Target, a DUF2147 domain-containing protein: MKAVSILVLLLATFTLQAQDIFGKWKTIDDNTGKPRSVVEIYEKDGKAYGKILKLFREPGEDPDPICDECTDYRKNQRVIGMTIITDMVRDGDEWEDGEILDPENGKVYDCKLWVEDGKLKVRGYVAFFFRTQTWLPYTGE

Starting nanobody, numbered sequentially along its chain: QVQLQESGGGLVQPGGSLRLSCAASGSISSKYSRGWYRQPPGKQREWVATILSGGLTLYADSVKGRFAISRDNAKNTVYLQMNDLKPEDTAVYYCNAKRRNKHSWGQGTQVTVSS

A model of the two together, with the target as the first chain:
Amino acid sequence: MKAVSILVLLLATFTLQAQDIFGKWKTIDDNTGKPRSVVEIYEKDGKAYGKILKLFREPGEDPDPICDECTDYRKNQRVIGMTIITDMVRDGDEWEDGEILDPENGKVYDCKLWVEDGKLKVRGYVAFFFRTQTWLPYTGE
Amino acid sequence: QVQLQESGGGLVQPGGSLRLSCAASGSISSKYSRGWYRQPPGKQREWVATILSGGLTLYADSVKGRFAISRDNAKNTVYLQMNDLKPEDTAVYYCNAKRRNKHSWGQGTQVTVSS
Repeated sequence: MKAVSILVLLLATFTLQAQDIFGKWKTIDDNTGKPRSVVEIYEKDGKAYGKILKLFREPGEDPDPICDECTDYRKNQRVIGMTIITDMVRDGDEWEDGEILDPENGKVYDCKLWVEDGKLKVRGYVAFFFRTQTWLPYTGE
Repeated sequence: QVQLQESGGGLVQPGGSLRLSCAASGSISSKYSRGWYRQPPGKQREWVATILSGGLTLYADSVKGRFAISRDNAKNTVYLQMNDLKPEDTAVYYCNAKRRNKHSWGQGTQVTVSS
């Protein structure tokens, strides 16, 4: 008698999908490699926006800072809860034509966003130059 | 350069309403945000409301639920509907247009809330 083993193959239909820019992202300080904040990117009326949900504070730092260097509606407002990415417009797999604020110096830059290898690329423009940061998926606290 | 002109200020009783207008002239692109600030007597200018270029509206806590900012793109005009006015809303109201780090300001319109 030949034993017939029935193998029940449980197929996890986990398809690798291109991730859009929406969700929670951990921002990383380029100089120290340490996390700085959590930013949530969301869509409203066909535009994308980004809001700071959380700051990663070192001992002795202000746990609830304000943007005292800002020059617009964000001046002297709490950084936690602040909208720092505004008015982004979809262009294919990228988002552009919007702005990003650096709440540490109060400066606003033109912005481009895209996802590459499951990481968010955030490009800010300064005159003729640009700088691209990489933000990581945030899955917890 | 963008030029801004406020109108609609005046004297109103507590609990009353006013609608401020801010007409823009010159080259104003779709990327400008528009807003309202106010300067109460003897105090520094403070933010009131903003409408971002994409249409998102934002309000200072002191006016949330009472004031509404809106925009008419055909007229290059933003409005501030002010309801349930209180004496502490007394100020010179300035409209603002902003692109990146550059601001344009109107000359201001007086709003006085008094018996």

Every structure and binding effect described here is computed rather than measured.

What happens when the binder changes from L to F at position 56 and R to T at position 99?

Prediction: The mutant ranks worse than the starting design, which remains the baseline. In CDR2, F56 rests against target K44 and Y49, as leucine does. In CDR3, T99 only grazes target E99, giving up arginine's salt bridges to E99 and D110. That loss is the likelier cause, though the mutations are not tested separately.

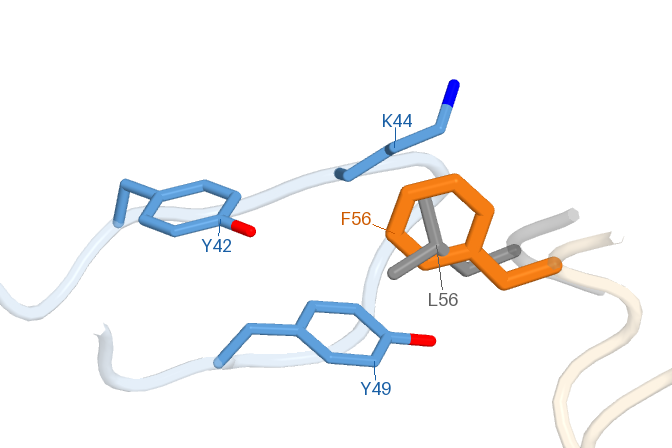
L to F at position 56 near target Y42, K44 and Y49, with the old side chain gray, the new one orange and target residues blue. Each close-up shows one of several predicted models, with close polar atoms joined by dashes; the text counts only contacts that most of the models share.

What about L to N at position 56 with N to G at position 101?

Prediction: Predicted affinity falls sharply. In the baseline, binder L56 covers target K44 and Y49, and binder N101 hydrogen-bonds to the backbone of target V108. The mutant cannot be placed reliably, so the cost of removing either side chain is unclear.

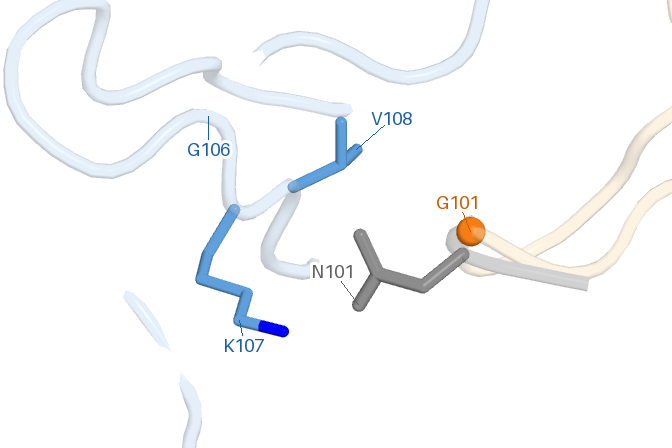
N to G at position 101, overlaid on the baseline pose near target G106, K107 and V108.

How does the binder fare with K to H at position 31 and R to W at position 100?

Prediction: It comes out behind. In CDR1, H31 touches target D97 without lysine's salt bridge. Binder W100 keeps the backbone hydrogen bond to target E99 and lies against E99 and D110, but a hydrogen bond replaces the salt bridge to D110. Either mutation could be responsible.

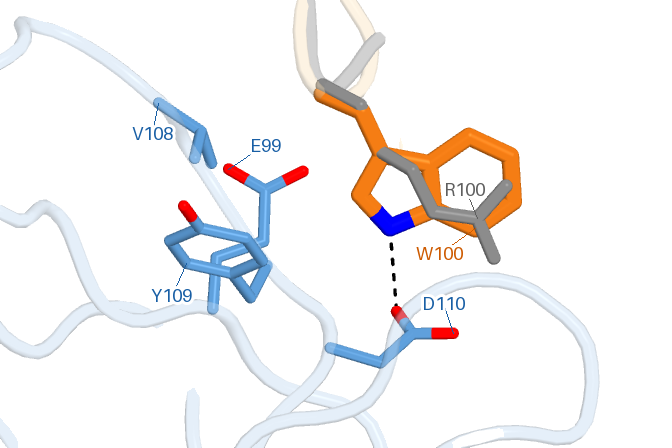
R to W at position 100 beside target E99, V108, Y109 and D110.

What does K to N at position 98 do?

Prediction: This mutation is predicted to stabilize the complex and enters the baseline. Binder K98 forms a salt bridge with target D72 but sits near the positive R74, whereas neutral N98 hardly reaches D72. Binder N101 shifts its hydrogen bonding from the target's V108 backbone to T71 and the G106 backbone, and binder R99 loses its salt bridge to target E99. The rearrangement may outweigh the lost charge pairs.

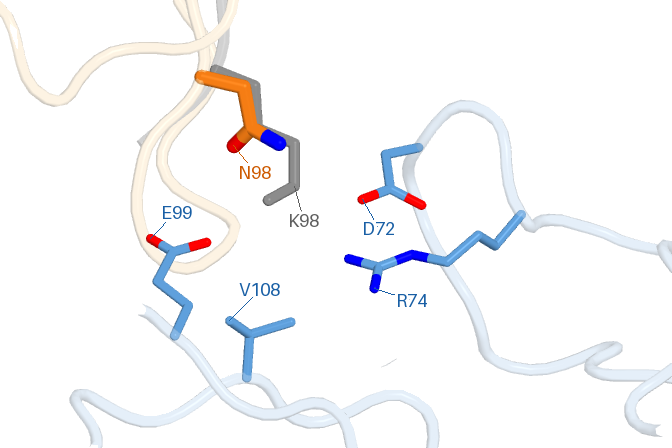
K to N at position 98 among target D72, R74, E99 and V108.

And G to P at position 54?

Prediction: The mutant is less likely to bind, by the model. Binder G54 makes a backbone hydrogen bond to target D87, whereas proline, which has no backbone NH, contacts target D45. Binder S53 also switches from D87 to D45, and binder L52 leaves target T86. New hydrogen bonds elsewhere apparently cannot repay these CDR2 losses.

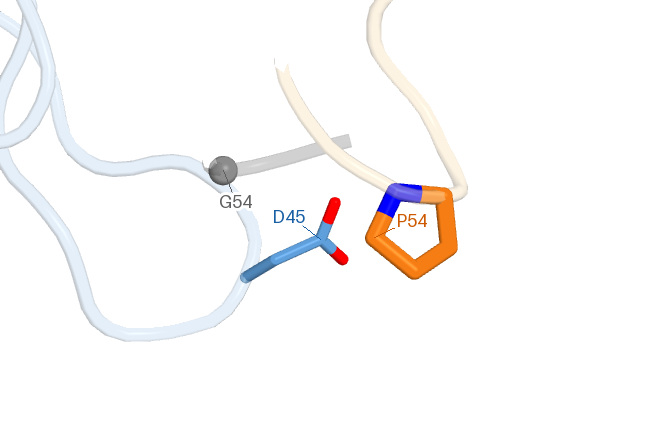
G to P at position 54 near target D45, with the baseline binder overlaid on the new pose.

What follows from S to A at position 53 and G to Y at position 55?

Prediction: Predicted affinity rises, and both mutations are kept. Binder A53 loses serine's side-chain hydrogen bond to target D87 but retains the backbone one and nestles against that residue. Binder Y55, like the glycine, makes no lasting target contact. Binder R99 regains its salt bridge to target E99 and bonds to the D97 backbone, so the benefit may be partly indirect. Neither mutation can be credited alone.

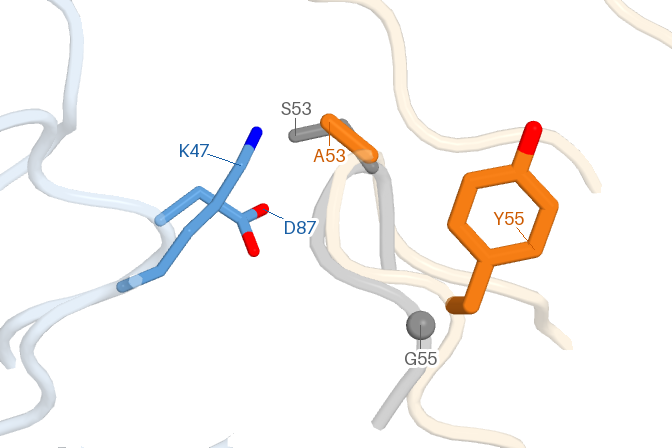
S to A at position 53 and G to Y at position 55, with target K47 and D87.

How does A to G at position 53 compare?

Prediction: It ranks worse. The backbone hydrogen bond to target D87 survives, but the methyl group's contact disappears, and binder R99 loses its hold on target E99. Alanine may both fill a small space and steady the loop.

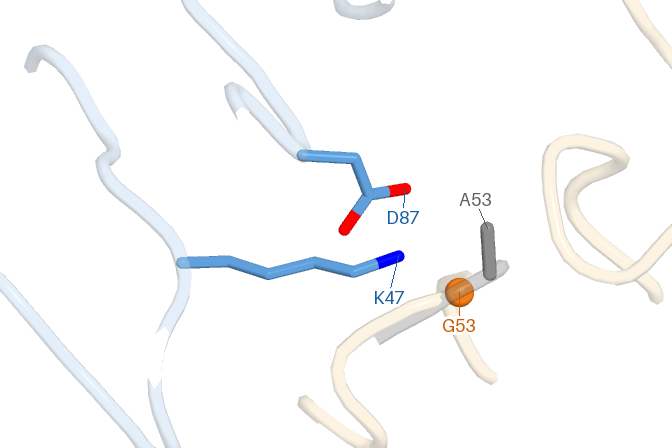
A to G at position 53 next to target K47 and D87.

What if A to G at position 53 comes with N to R at position 98?

Prediction: Predicted affinity is about level, and the baseline stays. Binder G53 again keeps only its backbone bond to target D87. Binder R98 forms salt bridges with target D72 and E99 despite nearby R74, and binder N101 returns to the target's V108 backbone. Since G53 alone ranks worse, arginine seems to compensate, suggesting that positive charge at position 98 is not harmful in itself.

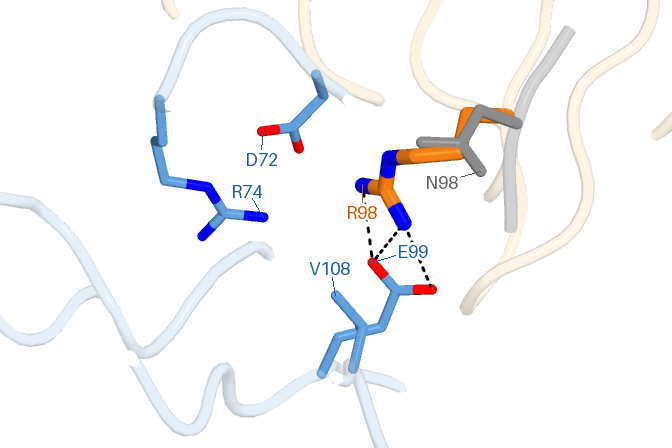
N to R at position 98 among target D72, R74, E99 and V108.

What is the effect of R to Q at position 99?

Prediction: The mutation is predicted to destabilize the complex. Binder R99 pairs with target E99 and D110 and hydrogen-bonds to the D97 backbone, while glutamine finds no steady partner. Binder K31 also loses its salt bridge, and binder R100 its backbone bond. This acidic patch appears to favor a long, positive side chain here.

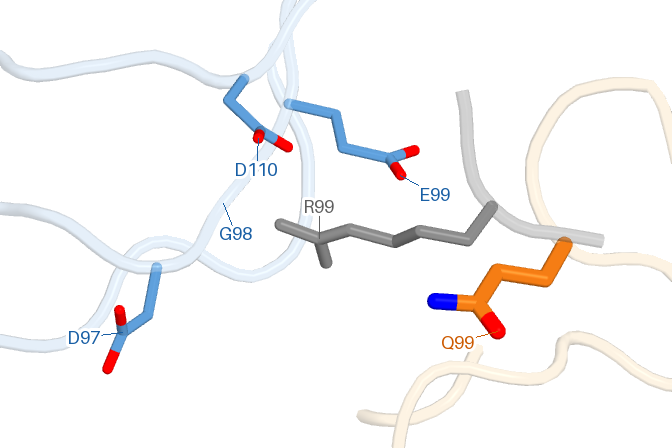
R to Q at position 99 facing target D97, G98, E99 and D110.

What does R to W at position 100 do by itself?

Prediction: The mutant falls far behind in the prediction. Tryptophan keeps the backbone bond to target E99 and again trades the salt bridge with target D110 for a hydrogen bond. Next door, binder R99 loses its contacts with target D97 and E99, so the bulky ring may do harm by disturbing its neighbor.

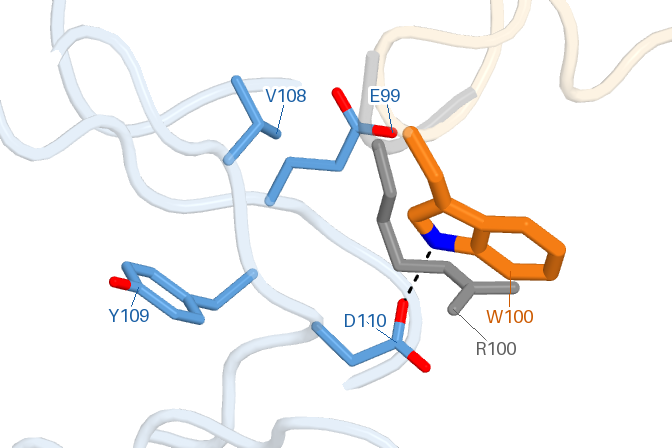
R to W at position 100 near target E99, V108, Y109 and D110.

How about L to F at position 58 with R to E at position 100?

Prediction: This pair comes out ahead and becomes the baseline. Binder F58 lies against target Y73, as leucine does, and its aromatic ring may fit the tyrosine better. Binder E100 keeps the backbone bond to target E99 but puts a negative charge beside target D110, replacing a salt bridge. The contacts do not clearly explain the gain, but that salt bridge is evidently dispensable in this combination.

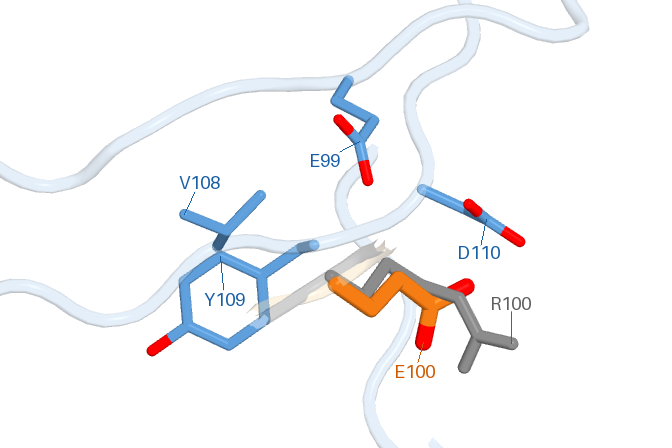
R to E at position 100 alongside target E99, V108, Y109 and D110.

What comes of G to E at position 54?

Prediction: Predicted affinity drops steeply. Binder E54 loses the backbone bond to target D87 and finds no stable replacement, while binder A53 and Y55 meet target K47 and D45, respectively. Repulsion from D87 may contribute, but proline also breaks this bond, suggesting that the turn needs glycine's size or flexibility.

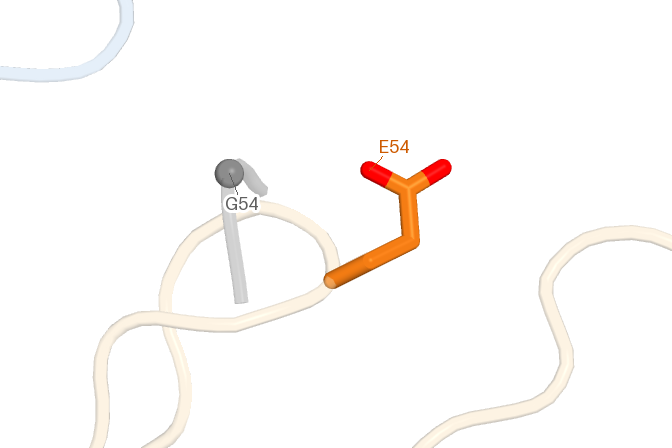
G to E at position 54, with the baseline binder overlaid on the new pose.

Where do T to I at position 50 and F to L at position 58 leave the binder?

Prediction: It ranks far worse. Both positions still touch target Y73, so the contacts offer little explanation. Isoleucine may crowd the tyrosine, leucine may cover it less well than phenylalanine, or both.

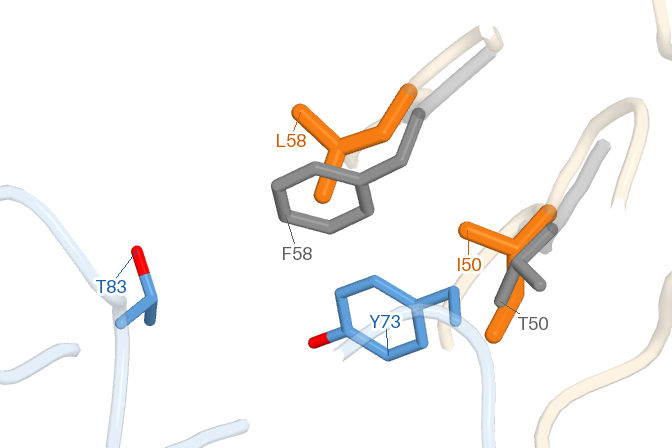
T to I at position 50 and F to L at position 58, with target Y73 and T83.

And T to K at position 50 with F to G at position 58?

Prediction: By the model, this mutant is much less likely to bind. Both baseline residues press against target Y73, and no dependable binding arrangement emerges after their replacement. Adding a long, charged side chain while removing a ring plausibly spoils the tyrosine's largely nonpolar surroundings.

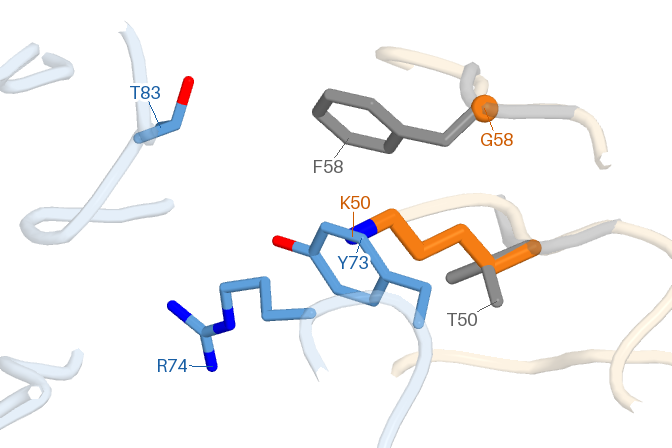
T to K at position 50 and F to G at position 58, overlaid on the baseline pose near target Y73, R74 and T83.

What happens with L to I at position 52 and N to R at position 101?

Prediction: The pair is predicted to destabilize the complex greatly. In the baseline, binder L52 touches target Y73 and T86, while binder N101 contacts target V108 and hydrogen-bonds to T71 and the G106 backbone. The mutant's placement is too uncertain to tell whether altered branching or arginine's bulk matters more.

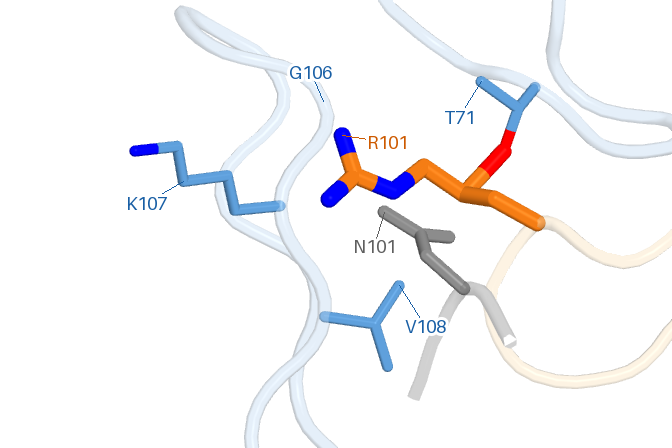
N to R at position 101 near target T71, G106, K107 and V108.

How does T to A at position 50 fare?

Prediction: Predicted affinity falls. Alanine still touches target Y73, but binder H103 loses its hydrogen bond to the target's T71 backbone. Threonine may have the size and polarity to seat the tyrosine, consistent with the isoleucine and lysine mutants, though each of those carries a second mutation.

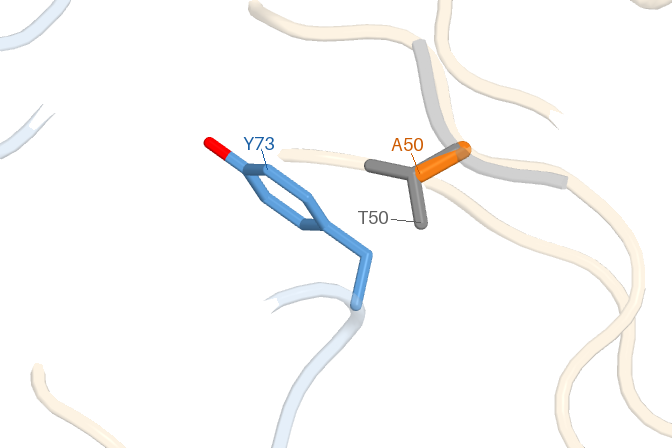
T to A at position 50 beside target Y73.

Which design ranks best overall?

The final baseline ranks far better than the start and has a confidently predicted interface. It carries S to A at position 53, G to Y at position 55, L to F at position 58, K to N at position 98 and R to E at position 100.

Its sequence: QVQLQESGGGLVQPGGSLRLSCAASGSISSKYSRGWYRQPPGKQREWVATILAGYLTFYADSVKGRFAISRDNAKNTVYLQMNDLKPEDTAVYYCNANRENKHSWGQGTQVTVSS

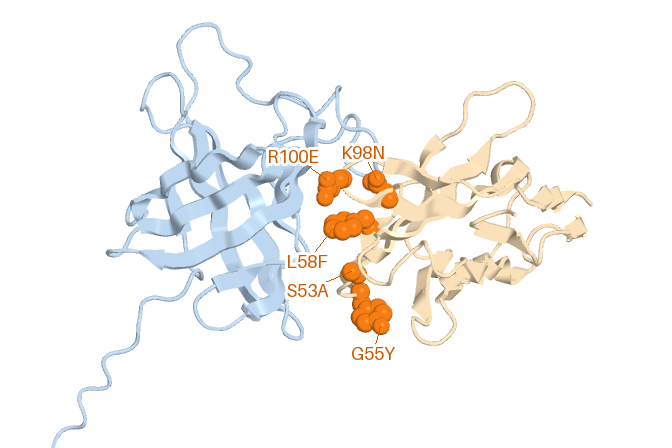
The final complex, with the target pale blue, the binder pale orange and side chains that differ from the start as orange spheres.

What does this target want from a binder?

The predictions favor a largely nonpolar cradle for target Y73, built from binder W47, T50, L52 and F58, with binder L56 resting on target K44 and Y49. At target D87 they favor backbone hydrogen bonds from a compact turn, with alanine at binder position 53 and glycine at 54.

Across the target's acidic D97, E99 and D110, they favor positive side chains at binder position 99 and, less certainly, 31. Position 100 bonds through its backbone and accepts glutamate, at least alongside F58, while position 98 accommodates asparagine or arginine. The binder's polar N101 and H103 supply hydrogen bonds around target T71.

The predictions argue against replacing binder G54 or R99, shrinking T50 or A53, and placing tryptophan at position 100. On the evidence of paired mutations only, they also discourage combining a larger residue at 50 with loss of the ring at 58, or replacing N101 together with L52 or L56.